# A nanobody against a RelE/StbE toxin, substitution by substitution

A histidine, able both to pack and to hydrogen-bond, sits on a strand in the binding site of this target, a bacterial addiction module toxin of the RelE/StbE family. Around it lie aliphatic side chains, a largely polar helix face and the C-terminal tail.

Target sequence: MVKINWTPQSKNDLIAIADFIAQNSVKYARIQVQRIRERVRQLATFPNSGRIVPELNIPRIREVILGNYRIIYITATDERIDILTIHHSAKLLDI

Starting nanobody sequence: DVQLVESGGGLVQPGGSLRLSCAASGFIFIIKGMGWFRQAPGKEREFIGAISILGGNTYYAVSEKGRFTISRDNSKNTLYLQMNSLRPEDTAVYYCAAGRGSYTSSPRGNYDYWGQGTLVTVSS

The two are predicted to dock like this:
Amino acid sequence: MVKINWTPQSKNDLIAIADFIAQNSVKYARIQVQRIRERVRQLATFPNSGRIVPELNIPRIREVILGNYRIIYITATDERIDILTIHHSAKLLDI
Amino acid sequence: DVQLVESGGGLVQPGGSLRLSCAASGFIFIIKGMGWFRQAPGKEREFIGAISILGGNTYYAVSEKGRFTISRDNSKNTLYLQMNSLRPEDTAVYYCAAGRGSYTSSPRGNYDYWGQGTLVTVSS
């Protein structure tokens, strides 16, 4: 299994997602954060399971899709992936 | 080390157009949300607008709606601000900024890195 490193940006993205959702539902915010974390955890076992980000076409930079979220990561070494960012495919509302 | 370098400022007549550029280096540009700000003499820095990673979504301050267009070229690590129908009140130093996350549409300090600015003067 590979190690998963959450970059500062990806941590901030997750917090921003949680804060935005929690304005209307703390329960749903918790559920969505857990879904994202679980999907990321699966990459420890299957680091190449994401597709190459089509806008970038860089082989080591991959993504997995969870609902409206694109979780973008890099296979930094043979033993580590870095979660680079979590991008909402639709426009996030200004908080 | 992170660098953002604005260019394209200068003197322009009212009603004119100007395109500002922001060259980025020292970070992975394509995963950063980017924003434009300006600061007129004696005023606080004002948010103009922001663009998501990959260029899919843009956000503008209400006062700038329709005159300014933000774009990015991820292959050149460059952010752009197209300004049309310029007015004397658009005179300011214009700054680009790189966001803490994938979106930044708030002036609440969601931007970690800033350029030095480029001066735009709109005058007869």

Every structure and binding outcome here comes from computation, and nothing has been measured. Numbering is sequential along each chain, with no antibody scheme. Each candidate is built on and compared with the incumbent, the best design so far.

## T58D and G101R

With T58D and G101R, computed binding goes down. The binder's Thr58 has no steady partner, Gly101 grazes target Gln9 and Asp13, and the candidate cannot be placed reliably. Arginine may crowd that helix, but neither substitution is tested alone.

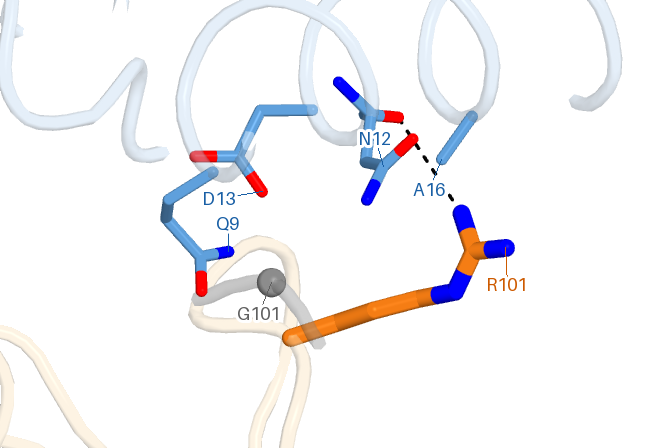
G101R near target Gln9, Asn12, Asp13 and Ala16, with the old residue gray, the new orange and the target's blue. Only one of the repeated predictions is pictured each time, with dashes for its possible hydrogen bonds; some don't hold up in repeat predictions, and the text doesn't count them.

## I53G and Y59H

I53G with Y59H is predicted to strengthen binding greatly, and both carry forward. In CDR2, Gly53 gives up most of isoleucine's contact with target His87, while neighboring Leu54 moves from target Glu55 onto Ile72 and His87. The binder's His59 packs against target Asp94, whereas tyrosine only brushes Leu92. Removing bulk may let the loop settle, though either substitution could be responsible.

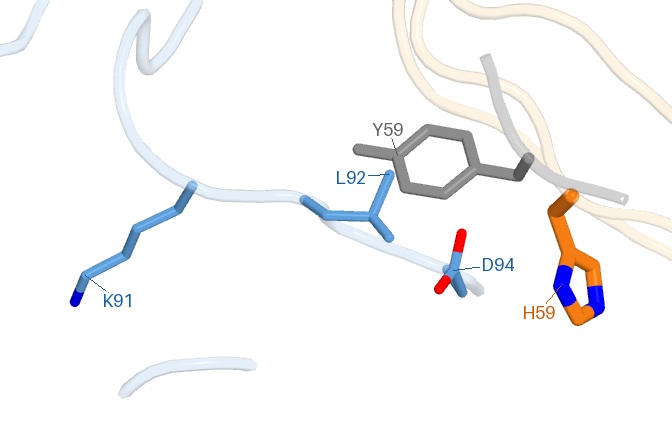
Y59H beside target Lys91, Leu92 and Asp94.

## G53Q and S102L

For G53Q plus S102L, predicted affinity falls sharply, and no dependable complex emerges. In CDR3, Ser102 hydrogen-bonds to target His87 and, through its backbone, to Asp13. Leucine lacks the hydroxyl, and glutamine restores bulk near the same histidine, so both plausibly interfere.

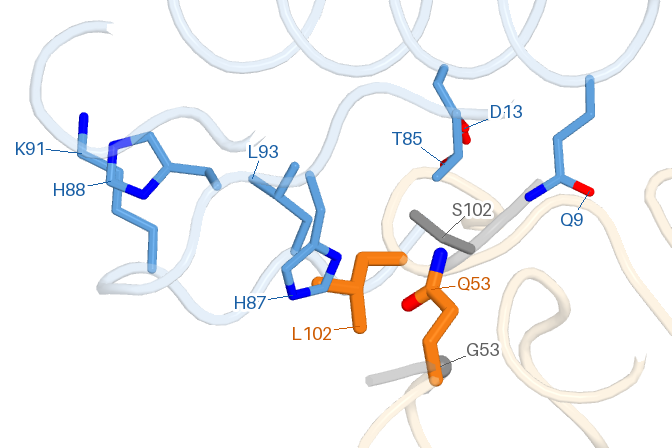
S102L and G53Q laid onto the incumbent's pose, near target Asp13, Thr85 and His87.

## S102G, Y103I and S105G

Together, S102G, Y103I and S105G are computed to be highly unfavorable. The incumbent's Tyr103 lies against target Asp13, Ala16, Ile17 and Leu93 and hydrogen-bonds to the backbone of Ile86 and His88. The two serines bond to target His87 and the Ile95 backbone. Losing three hydroxyls and a ring may explain why the candidate has no convincing placement.

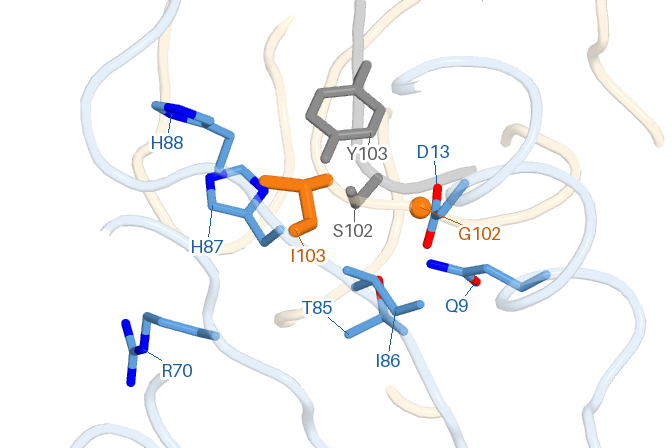
Y103I and S102G laid onto the incumbent's pose, near target Asp13, Ile86 and His87.

## Y103F and S105T

After Y103F and S105T, predicted binding is greatly reduced. The binder's Phe103 touches target Leu93 and Ile95 but loses tyrosine's helix contacts and hydrogen bonds, and Thr105 drops serine's bond to the target's Ile95 backbone. Even conservative substitutions seem able to unseat this loop.

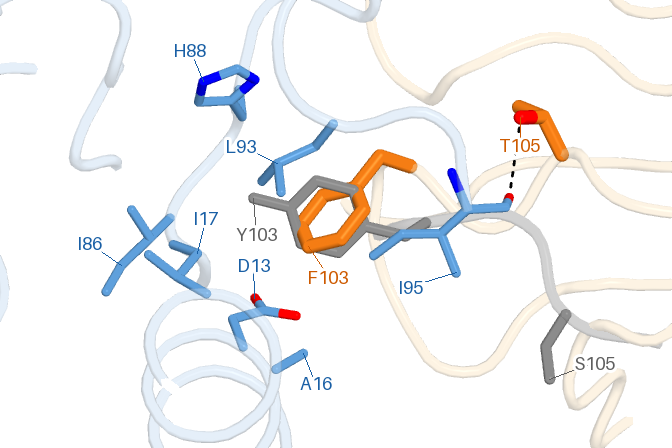
Y103F and S105T among target Ala16, Ile86, His88, Leu93 and Ile95.

## K32A, G101P and Y103D

K32A, G101P and Y103D send computed binding far down and leave the pose uncertain. Alanine cannot keep the binder's Lys32 hydrogen bond to target Gln9, proline restricts the backbone, and aspartate puts charge where a ring packed. Any of these could contribute.

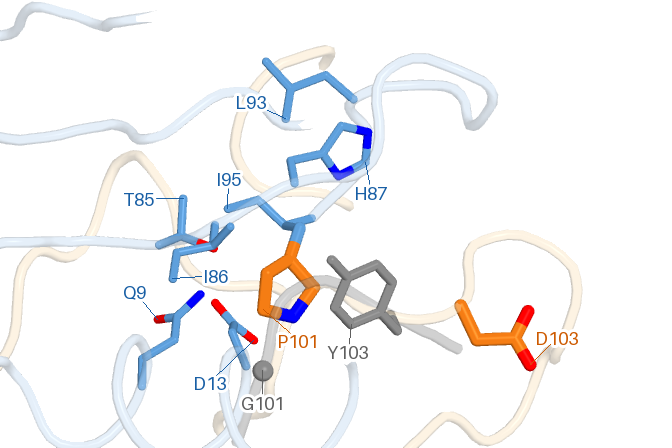
Y103D and G101P with target Gln9, Asp13, Ile86 and Leu93.

## H59S, Y103I and S105L

H59S, Y103I and S105L are predicted to weaken binding. Serine loses histidine's contact with target Asp94. The binder's Ile103 finds target His87 and Leu93, but neither it nor Leu105 keeps the old hydrogen bonds, suggesting that hydrophobic contact does not compensate.

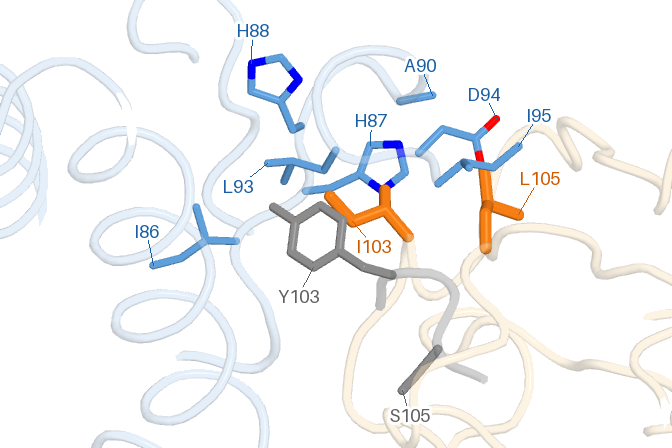
Y103I and S105L near target His87, Leu93, Asp94 and Ile95.

## N57Y and S102G

With N57Y and S102G, predicted affinity falls steeply. The incumbent's Asn57 rests on target Leu92, where tyrosine may be too large, and glycine removes the hydroxyl that bonds to target His87. Without a trustworthy pose, both explanations remain tentative.

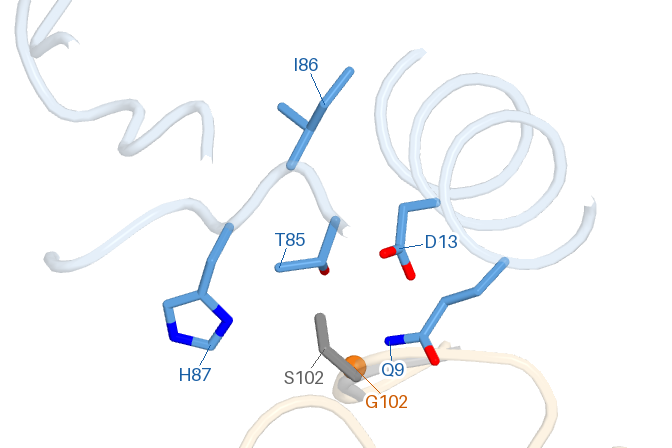
S102G laid onto the incumbent's pose, near target Asp13, Thr85 and His87.

## I30N and S105P

I30N paired with S105P is computed to be strongly unfavorable. In CDR1, Asn30 keeps isoleucine's contact with target Leu56 but loses Glu55, and a polar amide is probably a poorer partner for leucine. Proline meanwhile forfeits serine's bond to the target's Ile95 backbone.

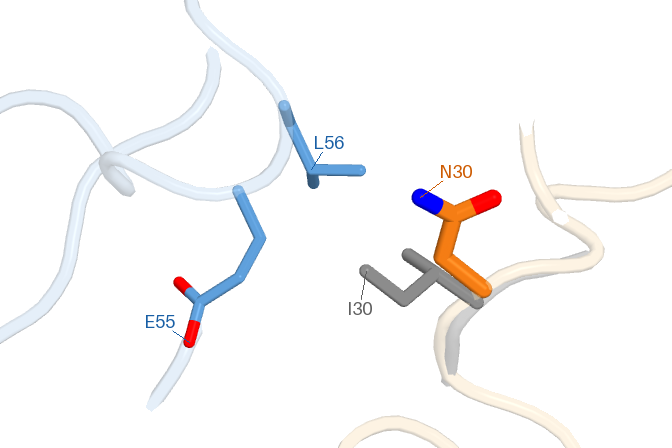
I30N beside target Glu55 and Leu56.

## L54F and Y103D

L54F and Y103D leave predicted binding much reduced. The binder's Phe54 retains target Ile72 and His87 and adds Glu55 and Arg70. Its Asp103, however, merely skims the like-charged target Asp13. Losing tyrosine probably outweighs anything the new ring offers.

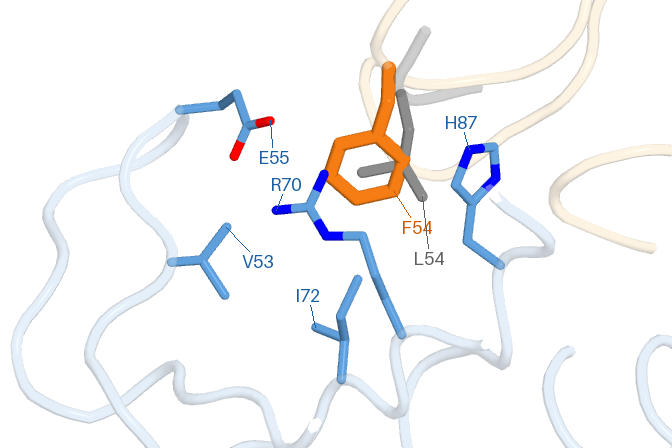
L54F among target Glu55, Arg70, Ile72 and His87.

## N57Y and Y103R

Under N57Y and Y103R, computed binding goes down markedly, with no reliable arrangement to inspect. Flexible, charged arginine may fit poorly in tyrosine's place between the target's helix and tail, and the added ring may disturb packing against target Leu92.

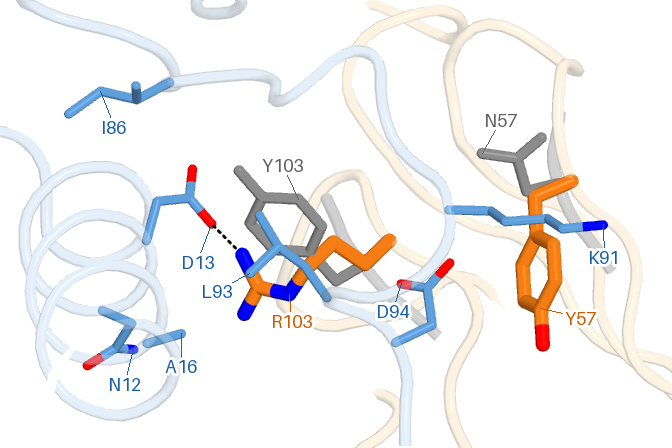
Y103R and N57Y with target Asp13, Ala16, Lys91 and Leu93.

## T104R and P107R

With T104R and P107R, predicted affinity rises, making this the incumbent. The binder's Arg104 keeps a backbone-to-backbone bond with target Ile95 but loses threonine's bonds to Leu93 and Asp94. Its Arg107 touches target Ile95 less than proline does. The binder's Tyr103 gains target Ile95 while losing Asp13, Ile17 and the Ile86 bond. These contacts do not explain the gain, though positive charge may suit the tail's acidic end.

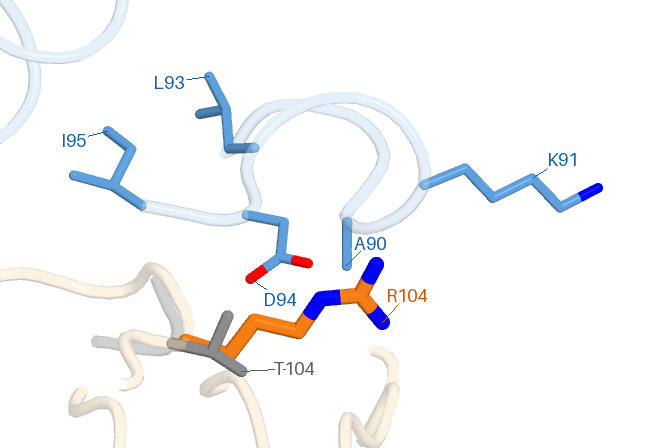
T104R beside target Leu93, Asp94 and Ile95.

## L54M, Y103R and N110D

L54M, Y103R and N110D are predicted to weaken binding severely. Methionine preserves leucine's packing against target Ile72 and His87, and arginine keeps target Ala16. The losses cluster at the tail: binder positions 103, 105 and 110 lose their contacts with target Ile95, and position 59 stops packing against target Asp94.

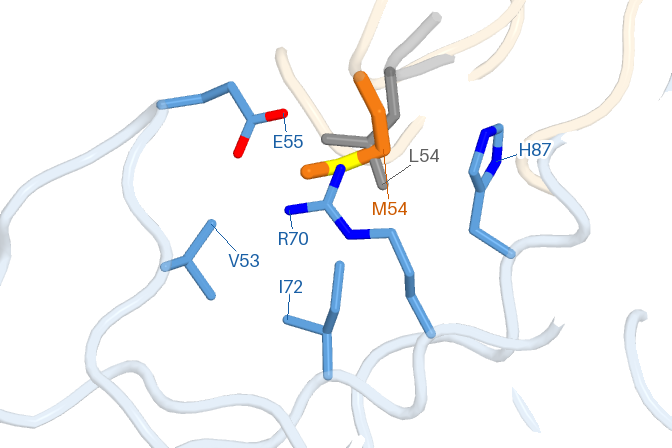
L54M among target Glu55, Arg70, Ile72 and His87.

## S52N, H59Y and N110E

After S52N, H59Y and N110E, predicted binding is reduced. The binder's Asn52 gains contact with target His87, but restoring Tyr59 sacrifices histidine's hydrogen bond and packing with target Asp94. Glutamate finds no steady partner, and the acidic tail may repel it.

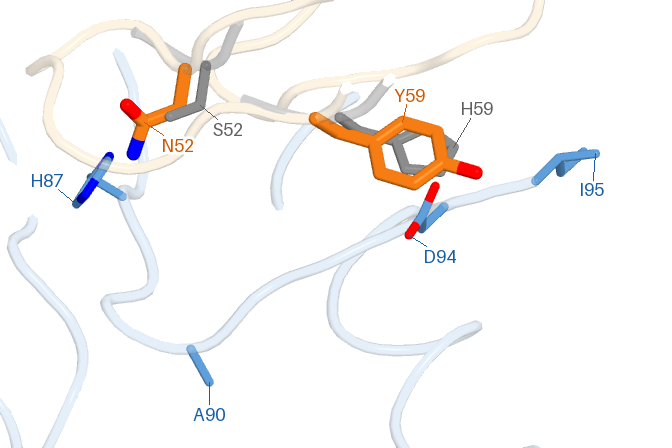
H59Y and S52N near target His87, Ala90 and Asp94.

## S106F and R107W

S106F with R107W is computed to be very unfavorable. Both original residues only graze target Ile95, and the candidate has no well-defined pose. Two large rings may be hard to accommodate at this edge.

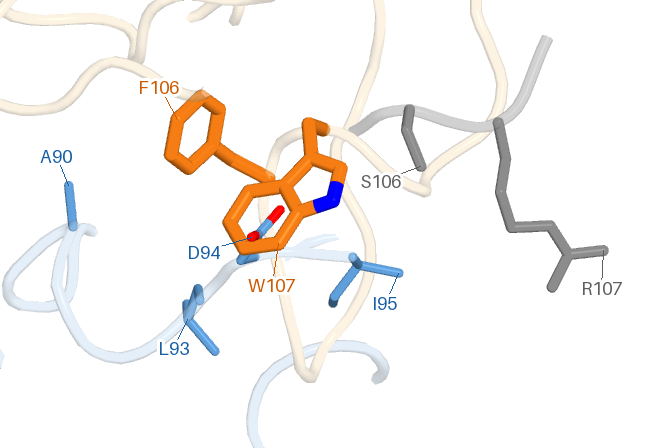
R107W and S106F laid onto the incumbent's pose, near target Leu93, Asp94 and Ile95.

## I30V, I31L and R104Y

With I30V, I31L and R104Y, computed binding goes up, and all three are kept. The binder's Val30 holds target Leu56 but releases Glu55. Its Leu31 trades packing against target Gln9 for Ile72, retaining Leu84, Thr85 and the backbone bond to Gln9. Its Tyr104 exchanges the bond with target Ile95 for packing against Leu92 and Leu93. Better hydrophobic coverage is a plausible joint cause.

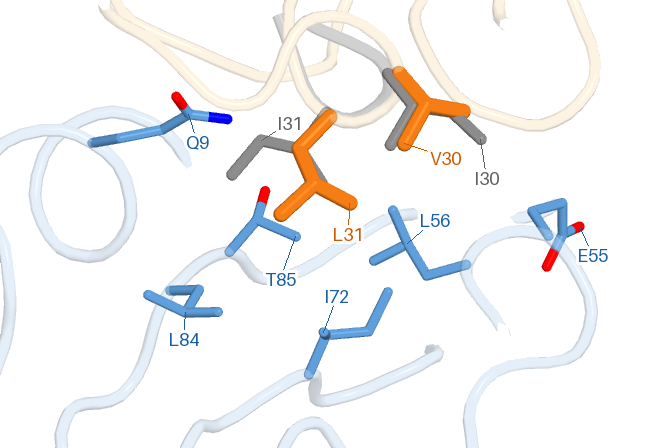
I31L and I30V among target Gln9, Leu56, Ile72 and Leu84.

## R100Y and Y104F

For R100Y and Y104F, predicted affinity falls a long way. The binder's Tyr100 loses arginine's packing and backbone hydrogen bond with target Asn12. Its Phe104 leaves target Leu92 and Leu93 for Asp94, probably a poorer neighbor for a nonpolar ring.

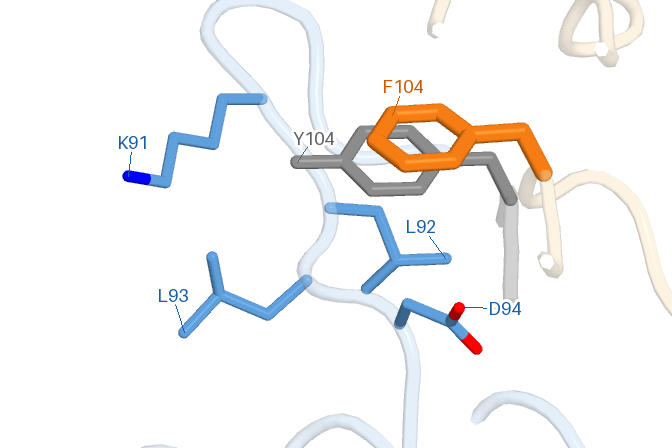
Y104F beside target Leu92, Leu93 and Asp94.

## What this target wants from a binder

The best design carries I30V, I31L, I53G, Y59H, T104Y and P107R, and its predicted binding is greatly improved over the start.

Final sequence: DVQLVESGGGLVQPGGSLRLSCAASGFIFVLKGMGWFRQAPGKEREFIGAISGLGGNTHYAVSEKGRFTISRDNSKNTLYLQMNSLRPEDTAVYYCAAGRGSYYSSRRGNYDYWGQGTLVTVSS

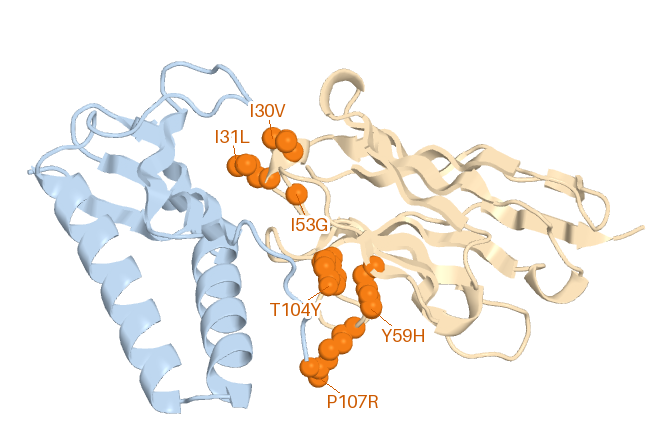
The final complex, with the target pale blue, the binder pale orange and side chains that differ from the start as orange spheres.

The predictions favor aliphatic side chains at binder positions 28, 30, 31 and 54, covering target Leu56, Ile72, Leu84 and His87, with glycine at binder position 53. Along the helix they favor hydrogen bonds: binder Lys32 to target Gln9, and the backbones of binder Arg100 and Ser102 to target Asn12 and Asp13. That serine's small hydroxyl also reaches target Thr85 and His87. At the tail, binder Tyr104 covers target Leu92 and Leu93, while binder Arg107 packs against target Ile95 and bonds to its backbone.

They also favor keeping binder Tyr103, which finally rests on target Ala16. Every candidate replacing it, Ser102 or Ser105 is predicted to bind more weakly, as is every candidate adding an acidic residue or a proline. Such substitutions look best avoided, although each comes with others and none is isolated.